# A nanobody against A-type ATP synthase subunit E

The starting design was a 126-residue nanobody that sat across a strand and neighbouring helices of its target, A-type ATP synthase subunit E.

Target sequence: MGLEVVVDEIKAKGDREAAAIKAAAEAQAKEIVNEANLRANEIRLAAEKDADTQADRIMIREVASANLVVKRDFLNAQKELLDKVYTSAAEEIANLPADVHAKAVRELLKESAKQIKAGVVFTNARDEKAAKEAISGLKTLSGFTFGGITDIAGGVVVQSTDGQLTLDFSYQTFMGEVWETSLKDASEILFG

Starting design: QVQLQESGGGLVQPGGSLRLSCAASGFTFRFYYMYWVRQAPEKGLEWVSTIDPYGGNAYYKDSVKGRFTVSRDNAKNTLYLQMNSLKPEDAAQYYCAKPKKPGRIISNRGDDYGYRGQGTQVTVSS

Predicted starting complex, target first:
């Protein structure tokens, strides 16, 4: 058995050991790549689910936004119609005969006298004469004076002599109070 | 839901001017007397101005008469306060206020305020 046979066996053993180490390293590298590919697929599928979720949220949000616009437009149309009804009623009252307005002034001044003993009376131009006649003709109005014309559709405004209190018995204030208490009924009649 | 939103406050020098706005919603603005009130630190609410529903008559605290002008635009549901010749004592949080109901007996001083907004700060620095 020569020295060359012993050297060849040592080399063959070394070659087998090196091949085994290389094969194990290649198997381990393959496993690492396979694990990385599985993580990459999981990340991709999660991103696709997230994108689908976001698309659904956008759609829901856009539908909700559109519904809010429709609701606002509907409520605004209701408001406009109710405002027209109010304006029509106010015009009908203003167009009543002058003797009706004159009677209203007299009764509102009598009501004012229940609240204050003295005051300055304001009316529109139409009702000035009726106010002056009531002031001169009724003992309960002896503390009242005519103060001038103001921009009201009818009725009276009375200011206390110290300027601290205003009795606003104008048609606009009366209509506003009635409208506020009747708005539910008017809305139900018109829109259900 | 009555909503009142004040804006237009800021920092101004003495003698300067500011215009406050109040956007109103949730009620029929044109039926109501409207008020401006203010609150300085460690003070209660102080009445500033009152305007009738028609915009025809306005009332002012004596210390602001001639310097402040209240107005309203019923088409835009907006109340305004033009403040000129501002003084350090005018510095406050300014609120617009609505009474609870339209009323036929009105205190020109506006003592019973139903609703107020969050306010807008007016600062006057020397």
């Amino acid at each position: 058995m020569g020295l060359e046979v012993v050297v060849d066996e040592i080399k063959a053993k070394g070659d087998r050991e090196a091949a085994a180490i290389k094969a194990a390293a290649e198997a381990q590298a393959k496993e690492i790549v396979n694990e990385a590919n599985l993580r990459a697929n999981e990340i991709r599928l999660a991103a696709e689910k997230d994108a689908d979720t976001q698309a659904d949220r956008i759609m829901i949000r856009e539908v909700a936004s559109a519904n809010l616009v429709v609701k606002r437009d509907f409520l605004n149309a209701q408001k406009e119609l109710l405002d027209k009804v109010y304006t029509s009623a106010a015009e009908e009252i203003a167009n009543l005969p002058a003797d009706v307005h004159a009677k209203a002034v007299r009764e509102l001044l009598k009501e004012s006298a229940k609240q204050i003993k003295a005051g300055v009376v304001f009316t529109n131009a139409r009702d000035e004469k009726a106010a002056k006649e009531a002031i001169s003709g009724l003992k309960t109005l002896s503390g009242f004076t005519f103060g001038g014309i103001t921009d009201i559709a009818g009725g009276v405004v009375v200011q206390s002599t110290d300027g601290q209190l205003t009795l606003d018995f104008s048609y606009q204030t009366f209509m506003g109070e009635v409208w506020e208490t009747s708005l539910k009924d008017a809305s139900e009649i018109l829109f259900g | 839901q009555v909503q009142l939103q004040e804006s237009g406050g800021g920092l101004v020098q003495p003698g300067g001017s500011l215009r406050l706005s109040c956007a109103a919603s949730g009620f029929t603005f044109r039926f109501y007397y409207m008020y401006w009130v203010r609150q300085a630190p460690e003070k209660g609410l102080e009445w500033v101005s009152t305007i009738d529903p028609y915009g025809g008559n306005a009332y002012y605290k004596d210390s602001v008469k001639g310097r402040f002008t209240v107005s309203r635009d019923n088409a835009k549901n907006t109340l305004y306060l033009q403040m000129n010749s501002l003084k350090p004592e005018d510095a406050a949080q300014y609120y617009c206020a609505k009474p609870k109901k339209p009323g036929r007996i009105i205190s020109n001083r506006g003592d019973d305020y139903g609703y107020r907004g969050q306010g807008t700060q007016v600062t006057v620095s020397s």

In sequential numbering along each chain, Arg104, Ile106 and Asn108 of the binder's CDR3 loop made backbone hydrogen bonds with target Asp168, Thr166 and Gln164. In CDR1, Phe31 lay against target Tyr86, Gly176, Trp179 and Glu180, while CDR2 reached target Gln159, Asp168 and Gln172. All structures and binding outcomes here were computed, not measured.

Each variant carried replacements in the template, the best design up to that point.

## CDR3 and the target strand

Under the Arg104Phe, Asn108Tyr and Arg109Gly variant, interaction with the target was predicted to be disfavoured. In the template, Arg104 formed a salt bridge with target Glu177, Asn108 hydrogen-bonded to target Gly163 and Thr166, and Arg109 to target Gln164. The variant could not be placed reliably, so the cause remained unclear.

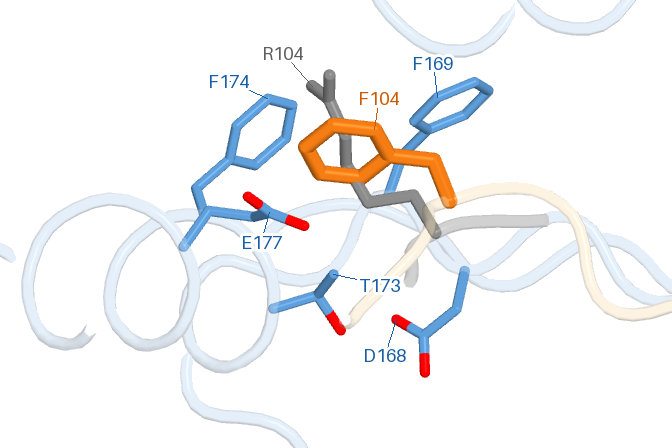
Arg104Phe near target Phe169, Phe174 and Glu177, with the old side chain gray, the new one orange and target residues blue. Only one of the repeated predictions is pictured each time, with dashes for its possible hydrogen bonds; the description keeps to bonds found in a majority of the models.

The thing to know about Ser107Asp was that it left the predicted interaction about the same. Serine had only grazed target Gln164 and Leu165. Aspartate rested against Leu165, but binder Ile105 lost that contact and Asn108 lost its bond to target Gly163, suggesting an even trade. The template was kept.

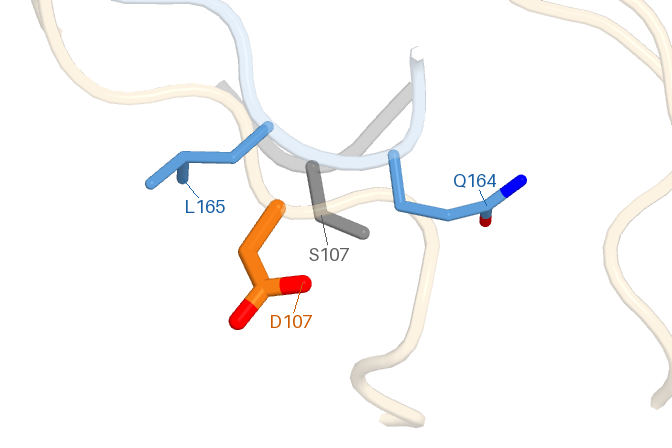
Ser107Asp beside target Gln164 and Leu165.

Predicted binding after Asp52Asn, Pro102Gly and Asn108Asp was reduced, and no dependable pose emerged. Asp52 had lacked a steady partner, whereas Pro102 had leaned on target Glu177 and Glu180. Glycine may have loosened the loop, and aspartate at 108 could not donate side-chain hydrogen bonds as asparagine could.

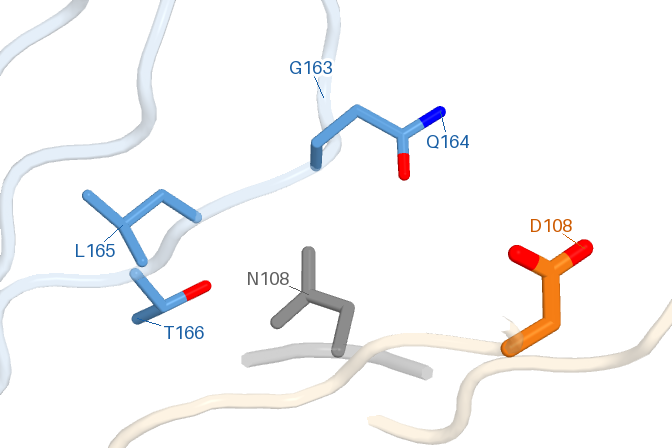
Asn108Asp, overlaid on the template's pose, with target Gly163 to Thr166.

Under the Pro102Val, Arg104Phe and Ser107Asp variant, the modelled interaction was strongly favoured, and this became the template. Phe104 kept the backbone bond to target Asp168 and traded the salt bridge for broader packing, adding target Thr173 and Phe174 to Phe169 and Glu177. Val102 lay against target Gly176 and Glu177. A ring plausibly suited this aromatic patch, and Ser107Asp alone had done little, but the contributions of 102 and 104 could not be separated. Phe104 had also been present in the first variant, so it did not guarantee a gain.

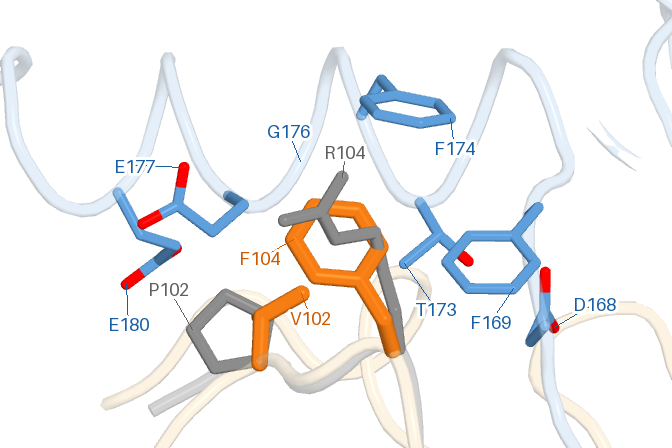
Arg104Phe and Pro102Val with target Phe169, Thr173, Phe174, Gly176 and Glu177.

The main point about Asn108Tyr was that it weakened the predicted interaction. Tyrosine retained the backbone bond to target Gln164, and added packing on target Gly163 and Gln164 and a hydrogen bond to Thr166. These contacts did not explain the loss.

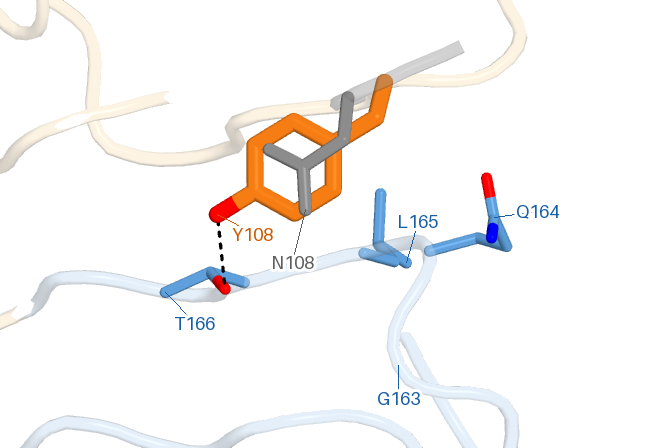
Asn108Tyr beside target Gly163, Gln164 and Thr166.

## CDR1, CDR3 and the helices beside the strand

Computed binding after Thr28His, Tyr33His and Asp107Gln was sharply reduced, with no reliable placement. Thr28 and Tyr33 had hydrogen-bonded to target Glu180 and Asp168 respectively, and Asp107 had touched target Leu165. The histidines may have failed to reproduce those bonds, though no replacement was tested alone.

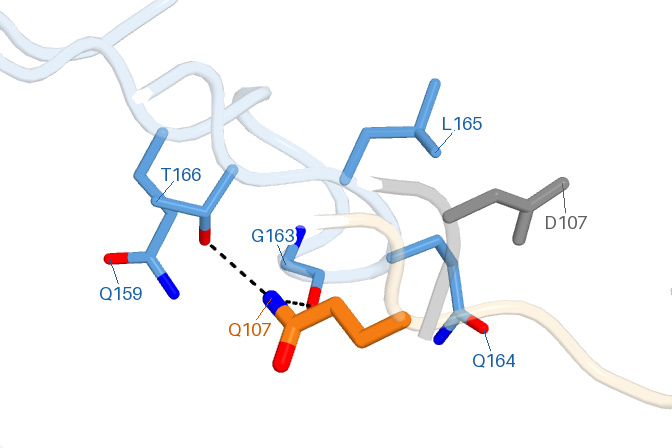
Asp107Gln near target Gln159, Gln164 and Leu165.

Under the Phe31Leu, Ile106Leu and Arg109Lys variant, interaction was predicted to be strongly disfavoured, and the pose was uncertain. Phe31 had nestled among the target's helices, Ile106 against target Thr166 and Arg109 against target Gln164. Each replacement kept its chemical class, which suggested that shape mattered at one or more of these sites.

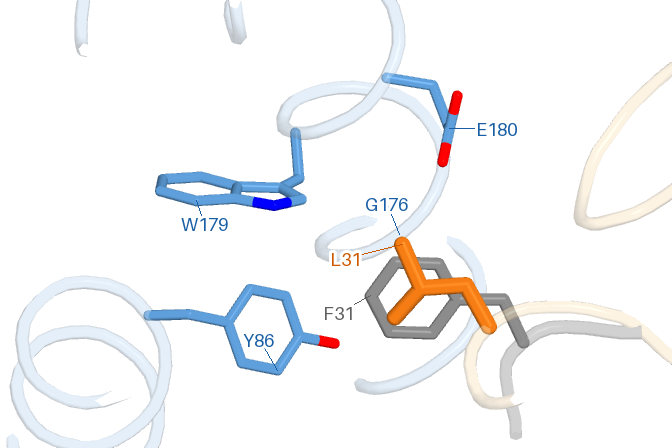
Phe31Leu among target Tyr86, Gly176, Trp179 and Glu180.

The thing to know about Tyr54Ala, Phe104Arg and Asp107Glu was that together they weakened the modelled interaction. Alanine gave up tyrosine's contact with target Gln172. Arg104 regained the salt bridge to target Glu177 but lost target Thr173, while Glu107 still met target Leu165. Losing either aromatic ring could have been responsible.

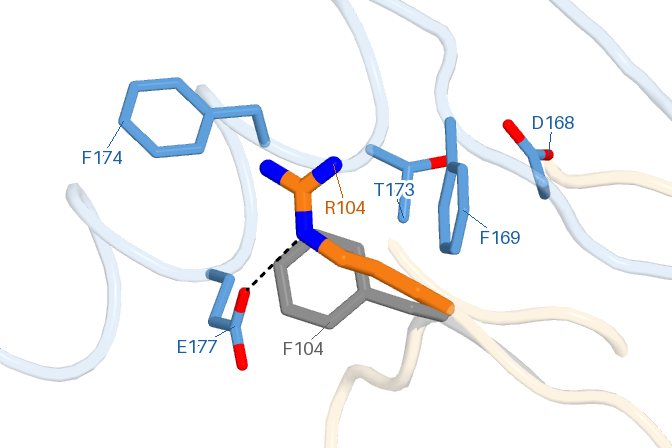
Phe104Arg with target Phe169, Thr173, Phe174 and Glu177.

Binding after Ile105Gly was predicted to fall. Isoleucine had packed against target Leu165 and Leu167, whereas glycine only brushed target Thr166 and Leu167. A new hydrogen bond from binder Asn108 to target Thr166 apparently could not offset the lost hydrophobic contact or the added flexibility.

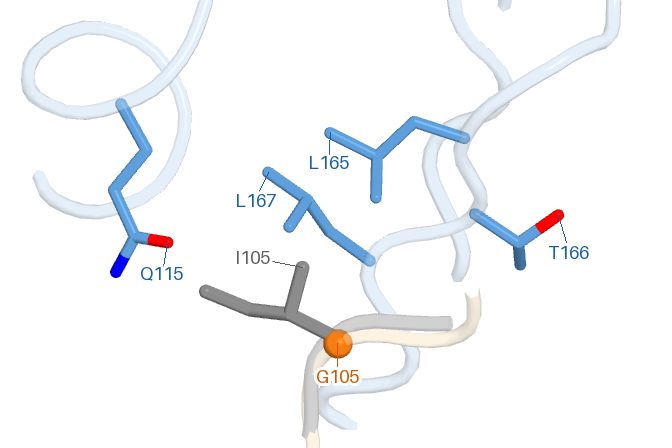
Ile105Gly near target Gln115, Leu165 and Leu167.

Under the Thr28Ser variant, the computed interaction was essentially unaffected, and the template stayed. Serine lost threonine's hydrogen bond to target Glu180. Binder Arg30 also lost its salt bridge to target Asp83, but new contacts, including Arg30 with target Tyr86 and binder Tyr59 with target Thr166, may have compensated.

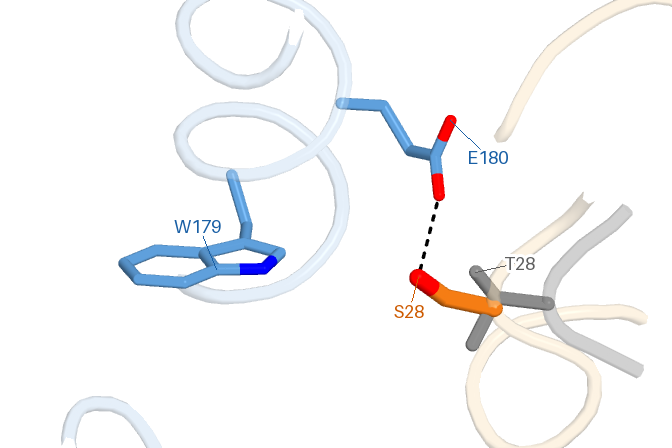
Thr28Ser beside target Trp179 and Glu180.

What stood out about Phe31Tyr, Phe104Glu and Arg109Leu was that they greatly weakened predicted binding, leaving no trustworthy pose. Glutamate would have put a negative charge beside target Glu177, where the ring had packed, a likely mismatch. The added hydroxyl at 31, or the loss of arginine against target Gln164, could also have contributed.

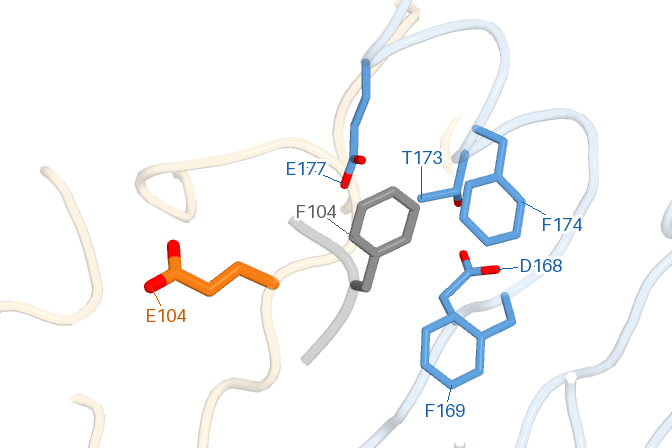
Phe104Glu near target Asp168, Phe169, Phe174 and Glu177.

Expected binding after Thr28Arg was about unchanged, and the replacement was not carried forward. In place of threonine's hydrogen bond, arginine formed salt bridges with target Asp83 and Glu180 and lay on target Trp179. The cost of desolvating and ordering a long, charged side chain may have cancelled the benefit.

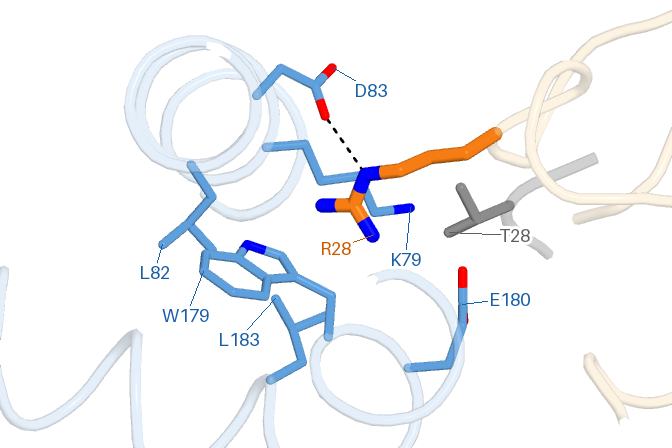
Thr28Arg with target Asp83, Trp179 and Glu180.

Under the Val102Pro, Phe104Arg and Asn108Gln variant, the modelled interaction was heavily disfavoured. Proline lost valine's contact with target Gly176, and arginine again gave up target Thr173 while bridging to Glu177. Gln108 kept the backbone bond to target Gln164. This fitted a preference for Val102 and Phe104 against the helix, though glutamine may have shared the blame.

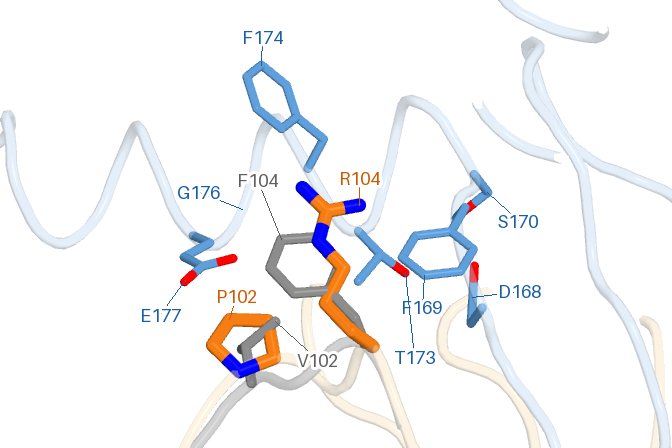
Phe104Arg and Val102Pro with target Phe169, Thr173, Gly176 and Glu177.

## CDR2 and the face of the strands

The thing to know about Asp52Leu was that it strengthened the predicted interaction, giving a new template. Aspartate had scarcely reached target Thr150, whereas leucine settled on target Val157 and Thr166. Binder Tyr59 and Ile105 gained contacts with target Thr166 and Gln115 respectively, while binder Tyr33 lost its hold on target Asp168. Covering nonpolar surface, and perhaps removing a charge near that target aspartate, seemed to outweigh the lost hydrogen bond.

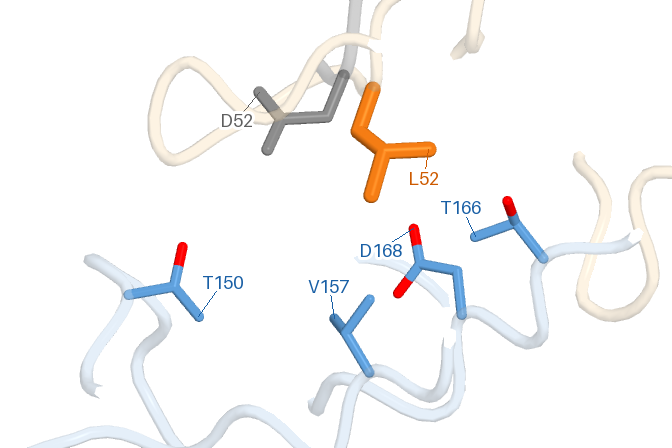
Asp52Leu among target Thr150, Val157, Thr166 and Asp168.

Predicted binding after Leu52Asn, Phe104Arg and Asn108Gln was greatly reduced. Asn52 found no steady partner, Arg104 recovered its salt bridge but left target Thr173 and Phe174, and Gln108 kept only the backbone bond to target Gln164. Binder Tyr33 bonded to target Asp168 again, but the restored polar contacts apparently could not make up for the lost packing.

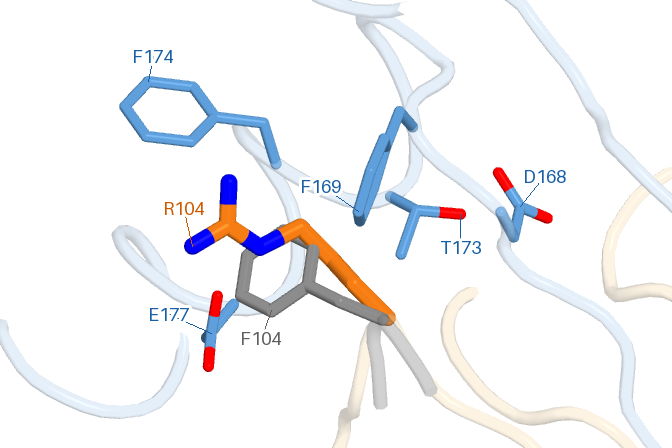
Phe104Arg beside target Asp168, Phe169, Thr173, Phe174 and Glu177.

## The whole interface

The best design carried Asp52Leu, Pro102Val, Arg104Phe and Ser107Asp. It was predicted to bind far better than the starting design, with moderate confidence in its interface.

Final design: QVQLQESGGGLVQPGGSLRLSCAASGFTFRFYYMYWVRQAPEKGLEWVSTILPYGGNAYYKDSVKGRFTVSRDNAKNTLYLQMNSLKPEDAAQYYCAKPKKVGFIIDNRGDDYGYRGQGTQVTVSS

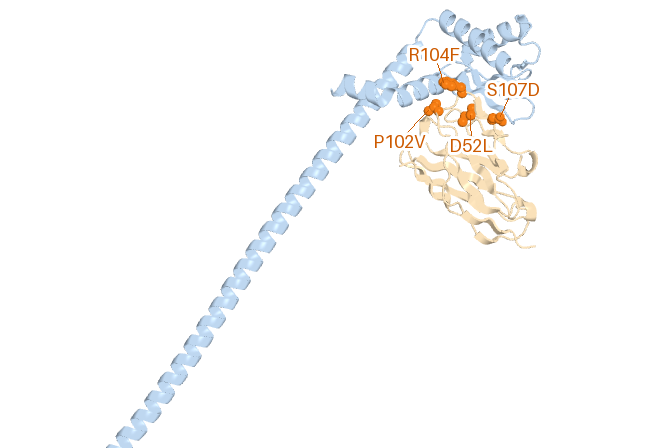
The final complex, with the target pale blue, the binder pale orange and side chains that differ from the start as orange spheres.

The predictions favoured a CDR3 backbone paired with target Gln164, Thr166 and Asp168, surrounded by nonpolar packing. Single replacements supported leucine at 52 over target Val157, isoleucine at 105 against target Leu167, and compact asparagine rather than tyrosine at 108. Combined replacements pointed, less directly, to phenylalanine at 104 beside target Phe169 and Phe174, valine at 102 on the helix, and keeping Phe31 against target Tyr86 and Trp179.

Binder position 28 tolerated serine or arginine, and 107 accepted serine or aspartate. The predictions disfavoured glycine at 105 and every variant that exchanged Phe104 for a charged residue. Although the site was acidic, adding salt bridges brought no predicted gain in these variants, and both improvements came with new hydrophobic contact.